The target is a bacterial DUF3024 domain-containing protein: MALPVLTKRLVEIKLGAYCEKRIPHHARDQVRLSYVIRGNSVTLNEERIAFSQPGTWVTVPIAQFRYEDNGSWGLFCSDRNSKWHRYHQAKPSRDLDTLLAALDADQTGIFWG

The starting binder is a nanobody, numbered sequentially like the target: QVQLQESGGGLVQAGGSLRLSCTTSGFTSDNYADSWFRQAPGEEREFVGAIRVSWGGTYYADSVKGRFTISRDNAKNTFYLQMNSLKTEDTAVYYCAARLEDPGFISEYYYWGQGTQVTVSS

Predicted structure:
């Protein structure tokens, strides 16, 4: 199921700003953030030069936001089997900014650590 | 085999400083991130901060921002936690940890050191 049109617009604004702000300008030839909207899910990706293959960019999923039936967002983290699990340190929220703040704080180190 | 070893723990007065070191060996791929955690008695292990190996970006838990600094010396295979303005609440066993880069994903597993005690007296 796709995101509602206004919700998709909100994602584009907020995730676009987050991706732009998090990576300092001087690092952008080595690492970038991007996001992909697919159905009701928004996947935040880190793009970087592959360690084993210089000159090749790889994309690594960092976090996923899921728009749930009740109009709230859930924040998810990935395991080594590429399966998503709910990030327990952040409760579902109607306010995407609350989950972006939790992602940025990364209290457990699972996203950025 | 992958090994991490902390050093530099000890007893220090509140307001003082201490530098922890973590020496790494046996890695077959580069680190994705080098991190510090801590655990006080009766509490869950808590993230302190990390450095991204590829580009050097750092971030810290709110409780230590402005007081602690992580750095890395690639030539020595060592990363550090500089702790300034120490408080009694910083008393804990400090662990260094590393996540390695695997092709196509980030490892969920931290490789852990054995821990070093930091005690901050009032």
């Amino acid at each position: 199921m796709a995101l509602p049109v206004l919700t998709k617009r909100l994602v584009e604004i907020k995730l676009g700003a987050y991706c732009e702000k998090r990576i300092p300008h001087h690092a952008r030839d080595q690492v970038r953030l991007s996001y992909v909207i697919r159905g009701n899910s928004v996947t935040l990706n880190e793009e970087r030069i592959a360690f084993s293959q210089p000159g090749t960019w790889v994309t690594v999923p960092i976090a996923q936001f899921r728009y749930e039936d009740n109009g709230s967002w859930g924040l998810f983290c990935s395991d080594r089997n590429s399966k998503w699990h709910r990030y327990h340190q952040a409760k579902p929220s109607r306010d995407l900014d609350t989950l972006l703040a939790a992602l940025d704080a990364d209290q457990t180190g699972i996203f950025w650590g | 085999q992958v090994q991490l070893q902390e050093s530099g723990g000890g007893l220090v007065q509140a307001g003082g400083s201490l530098r922890l070191s973590c020496t790494t060996s046996g890695f077959t791929s580069d680190n994705y991130a080098d991190s510090w955690f801590r655990q006080a008695p009766g509490e869950e292990r808590e993230f302190v901060g990390a450095i991204r190996v590829s580009w050097g970006g750092t971030y810290y838990a709110d409780s230590v921002k402005g007081r602690f600094t992580i750095s890395r010396d690639n030539a020595k295979n060592t990363f550090y936690l500089q702790m300034n303005s120490l408080k009694t609440e910083d008393t804990a066993v400090y662990y260094c940890a590393a996540r390695l880069e695997d092709p196509g994903f980030i490892s969920e597993y931290y490789y852990w050191g054995q821990g070093t005690q930091v005690t901050v007296s009032s």

All structures and binding effects described here are computed, and none is measured in the laboratory.

The first step makes L100Y in the binder's CDR3, where the leucine has no lasting contact with the target. After this mutation, the binder is predicted to show a large loss in affinity relative to the start. No reliable bound arrangement emerges, and the contacts do not explain why.

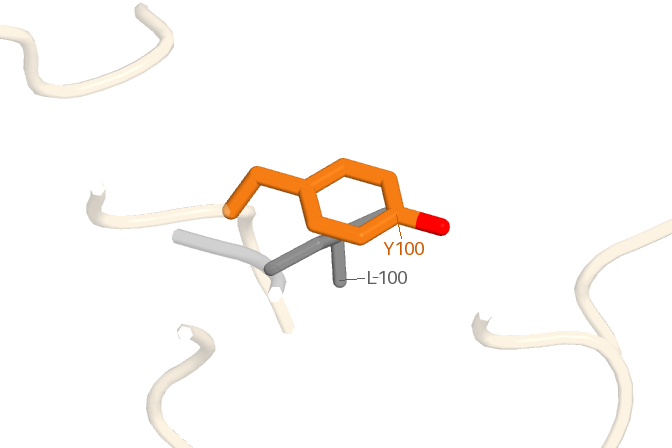
L100Y, with the old side chain in gray and the new in orange; target residues, blue elsewhere, are too distant to be drawn. In every panel, a dashed line is a polar contact in that particular model; a bond that most other predictions lack is treated as absent in the text.

The second step pairs L100Y with D34L in CDR1, whose aspartate also lacks a stable target contact. Carrying both, the binder is expected to bind like the start, which is retained. Neither new side chain engages the target, although the binder shifts, its E101 gaining a backbone hydrogen bond to target R48. D34L appears to offset the cost of the tyrosine, perhaps through packing within the nanobody.

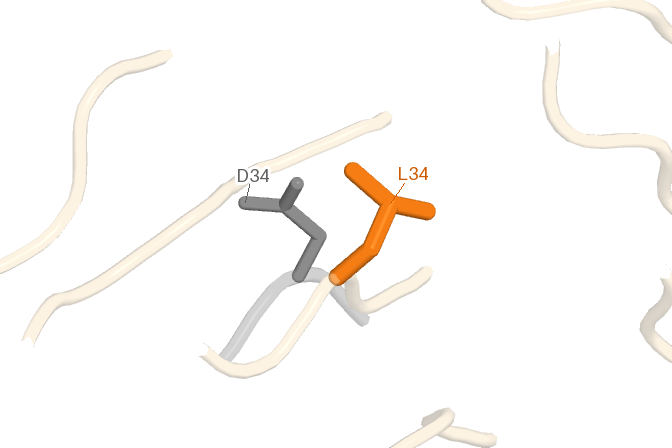
D34L, with no target residue near enough to be drawn.

The third step makes Y59V in CDR2, where the tyrosine rests against target D106 and W112. With this mutation, predicted affinity rises sharply, and the variant becomes the best design so far. Valine keeps both partners, while binder W55 exchanges target A27 for R22. A compact side chain may let CDR2 settle more favorably, though the contacts alone hardly account for so large a gain.

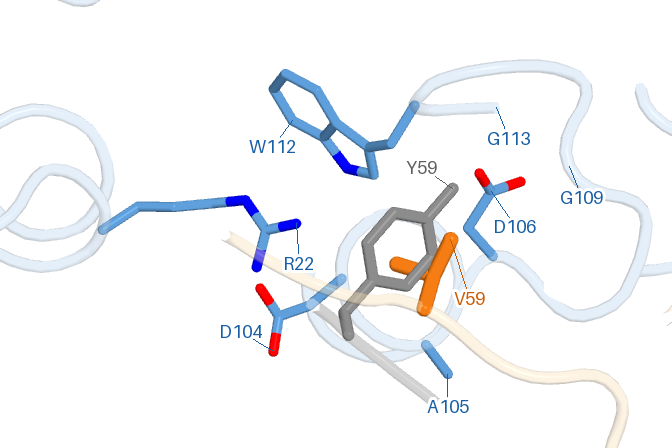
Y59V among target R22, A105, D106 and W112.

The fourth step combines D34L with S54L in CDR2. The aspartate has no regular target partner, and the serine only grazes target V31. Predicted affinity for the pair is improved, and both are carried forward. Binder L34 stays out of contact, but L54 lies against target A27, Q30 and V31, and CDR1 rearranges to bring F27 and S29 onto target F51. Burial of nonpolar surface by L54 is a plausible cause, although this step cannot separate the mutations.

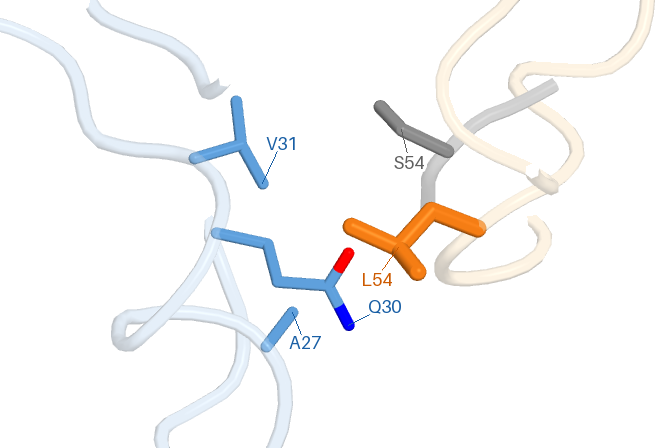
S54L beside target A27, Q30 and V31.

The fifth step makes R52L and L54R. Binder R52 forms a salt bridge with target E46, lies against target W112 and hydrogen-bonds to its backbone, while L54 covers the patch around target V31. After these mutations, the binder shows a large computed loss in affinity relative to the best design so far. The complex cannot be placed with confidence, which could reflect the lost salt bridge, a charge on a largely nonpolar patch, or both.

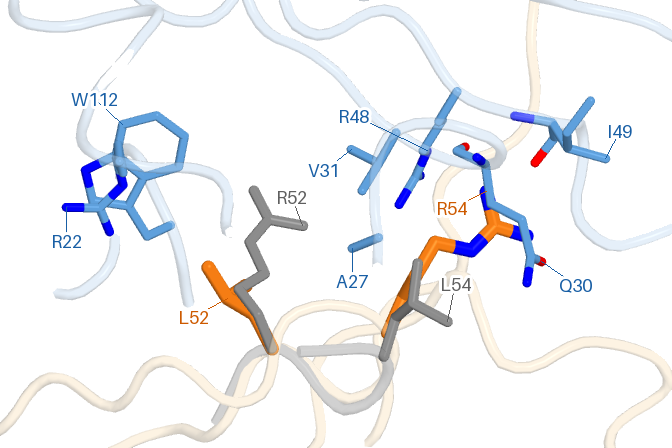
R52L and L54R, overlaid on the earlier pose, with target A27, Q30, V31, R48 and W112.

The sixth step makes W55S in CDR2, replacing a tryptophan that lies across target R22, I23 and P24. Carrying serine, the binder is predicted to bind far worse. It finds no dependable position on the target, probably because a small polar group cannot replace the broad face of the indole ring.

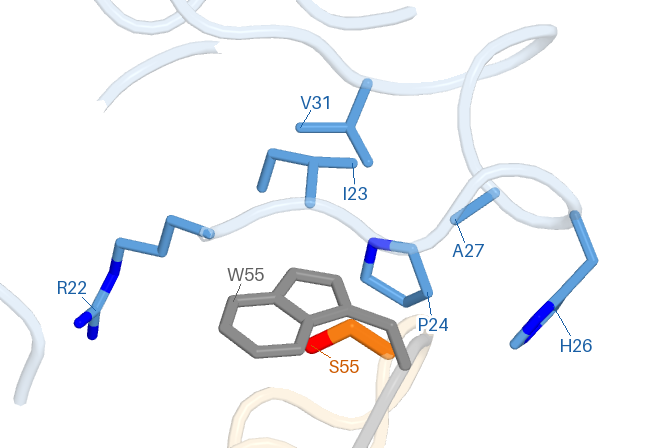
W55S, overlaid on the earlier pose, near target R22, I23 and P24.

The seventh step makes R52N, changing only the arginine that engages target E46 and W112. With this mutation, modelled affinity falls steeply, and no convincing complex forms. Asparagine is polar but shorter and uncharged, so the arginine's reach and charge seem to matter, despite the like charge of target R48 nearby.

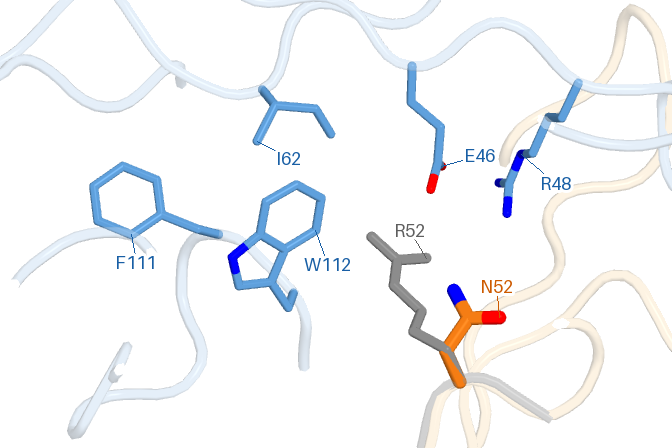
R52N, overlaid on the earlier pose, near target E46, R48 and W112.

The eighth step makes D102P in CDR3. The aspartate touches target F51 and S52, hydrogen-bonding to both backbones and to the serine side chain. Predicted affinity is essentially unaltered, and the mutation is not kept. Proline instead meets target R48 and V60, and binder L100 takes over the backbone hydrogen bond from E101 to target R48. The new packing may roughly repay the lost polar bonds.

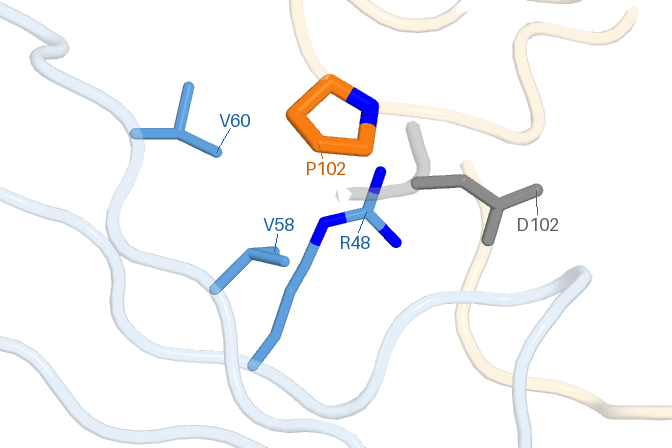
D102P near target R48, V58 and V60, with the old binder overlaid on the new pose.

The ninth step joins N31G in CDR1 to W55L. The asparagine hydrogen-bonds to the backbones of target Q30 and I49 and touches R48, and the tryptophan covers target R22 to P24. After both mutations, the binder is expected to lose affinity. Glycine only brushes target E46 and R48, while leucine contacts target I23, V31, L33 and W112. Leucine may preserve some packing that serine could not, but either mutation could cause the loss.

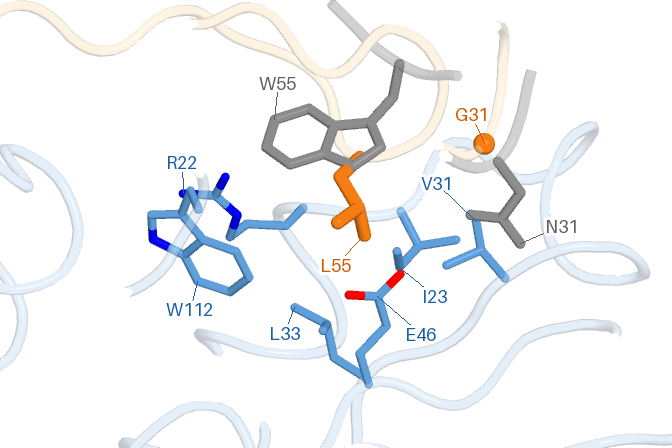
W55L and N31G with target I23, V31, L33, E46 and W112, the old binder overlaid on the new pose.

The tenth step makes P103I in CDR3, where the proline sits against target A50 and V58. Carrying isoleucine, the binder is predicted to bind better, and it becomes the best design so far. The new residue has no persistent target contact, but binder F105 gains one with target S82. The benefit may be indirect, with removal of proline's backbone constraint letting the loop adjust.

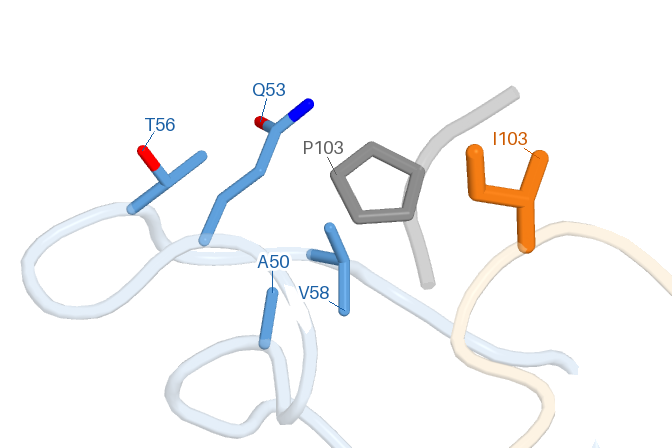
P103I near target A50, Q53, T56 and V58.

The eleventh step makes L54F and W55G, replacing the leucine now on target Q30 and V31 and the tryptophan on target R22 to P24. With these mutations, computed affinity drops greatly, and the binding mode is unresolved. Loss of the tryptophan could suffice, as W55S suggests, so the effect of phenylalanine itself is unknown.

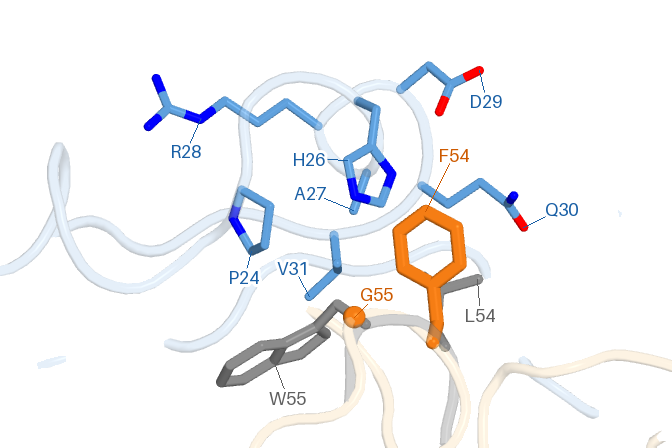
W55G and L54F, overlaid on the earlier pose, near target P24, A27, Q30 and V31.

The twelfth step makes F105P in CDR3, whose phenylalanine contacts target P61, S78 and S82. Predicted affinity is severely compromised, with no well-defined complex. Proline both removes the aromatic surface and restricts the backbone, and either change might unseat the loop.

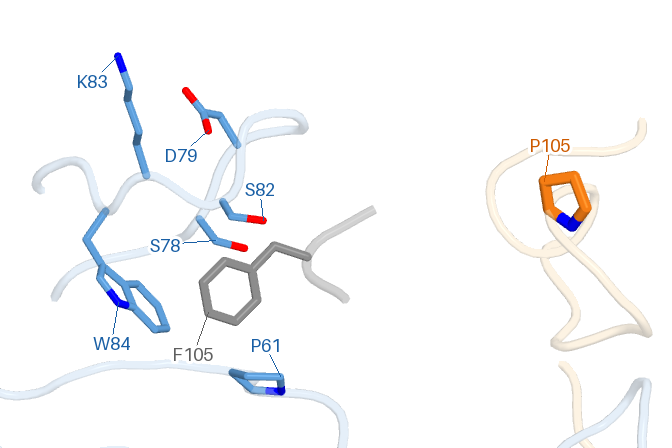
F105P, overlaid on the earlier pose, near target P61, S78 and S82.

The thirteenth step combines N31F with the reversion V59Y. The asparagine bonds to the target backbone at Q30 and I49, and the valine fits against target A105, D106 and W112. After these mutations, the binder shows a large predicted loss in affinity. It shifts on the target, the phenylalanine merely skimming target F51 and the tyrosine meeting target R22 and W112, while binder F27, S29 and Y32 all leave F51. This agrees with the earlier preference for valine, though the lost asparagine bonds may also contribute.

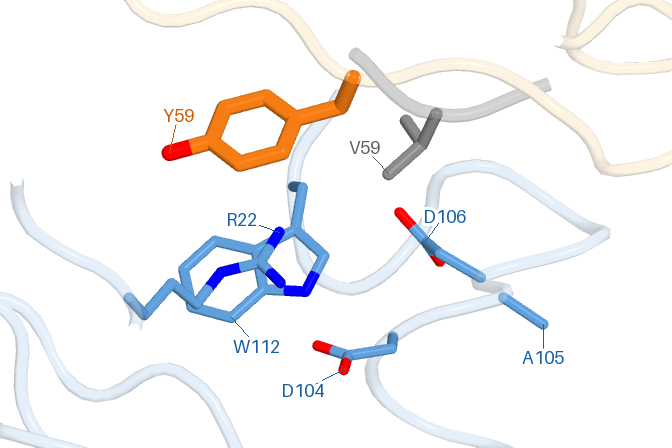
V59Y among target R22, A105, D106 and W112.

The fourteenth step makes A50Q in CDR2 and R99N in CDR3. Both original residues meet the target's terminal G113, alanine by packing and arginine by a hydrogen bond to its backbone. Carrying the pair, the binder is expected to bind far worse than the best design so far. No trustworthy placement results; glutamine may crowd the terminus, or asparagine may fall short of it.

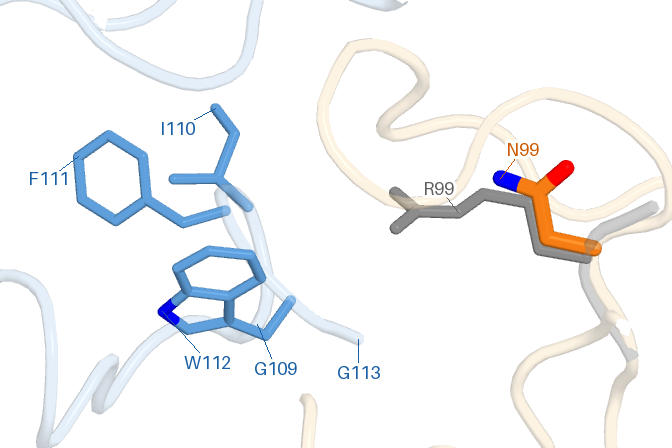
R99N, overlaid on the earlier pose, beside target G109 to G113.

The fifteenth step makes S29M and R52Y, replacing a CDR1 serine on target F51 and the arginine paired with target E46. With these mutations, predicted affinity falls sharply, and the bound arrangement is uncertain. Tyrosine, like leucine and asparagine, cannot form the salt bridge, which is a likely common cause, although the methionine's share is unknown.

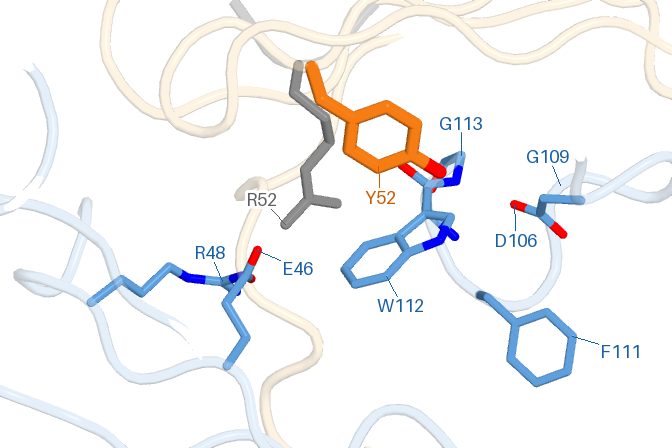
R52Y, overlaid on the earlier pose, near target E46, R48 and W112.

The sixteenth step makes the reversion L54S, removing the leucine from target Q30 and V31. Computed affinity is compromised. Serine scarcely reaches target V31, and a new hydrogen bond from binder D62 to target Q107 does not make up the difference. Because binder L34 remains, this comparison supports a contribution from L54 itself, probably through nonpolar packing.

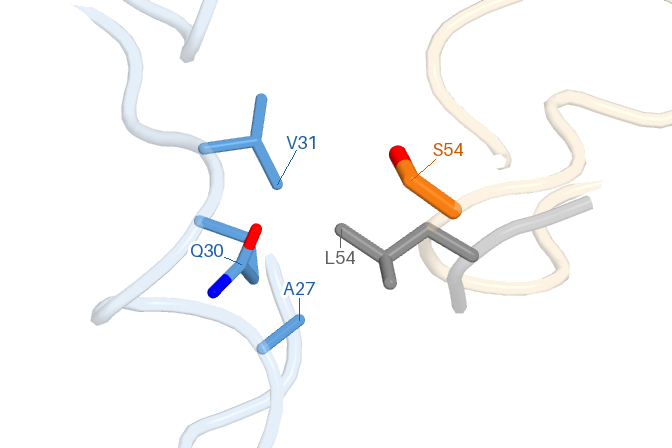
L54S beside target A27, Q30 and V31.

The best design overall, from the tenth step, carries D34L, S54L, Y59V and P103I and is predicted to bind far better than the start: QVQLQESGGGLVQAGGSLRLSCTTSGFTSDNYALSWFRQAPGEEREFVGAIRVLWGGTVYADSVKGRFTISRDNAKNTFYLQMNSLKTEDTAVYYCAARLEDIGFISEYYYWGQGTQVTVSS

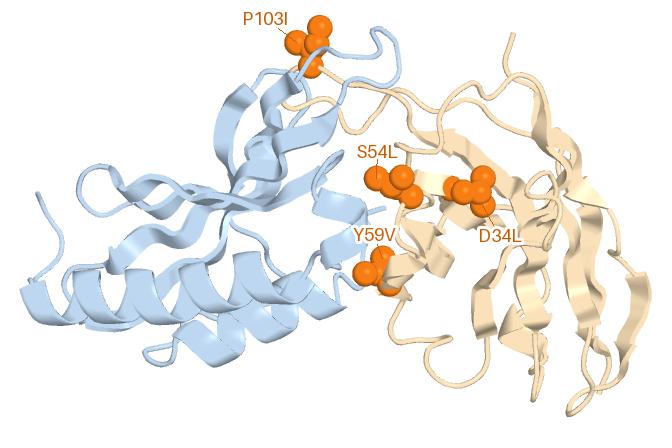
The final complex, with the target in pale blue, the binder in pale orange and side chains differing from the start as orange spheres.

The predictions favor a binder anchored through CDR2, with arginine at 52 for target E46 and W112, leucine at 54 for target Q30 and V31, tryptophan at 55 for target R22 to P24, and a compact valine at 59 for target A105, D106 and W112. In CDR3 they favor phenylalanine at 105, against target P61, S78 and S82, and isoleucine over proline at 103, while 102 accepts aspartate or proline. Binder N31, A50 and R99 seem worth keeping, although each is changed only alongside another residue, and the separate value of L34 is unsettled. The changes to avoid, by these predictions, are removal of the charge at 52, small side chains at 54 or 55, tyrosine at 59, proline at 105, and tyrosine at 100 while 34 remains aspartate.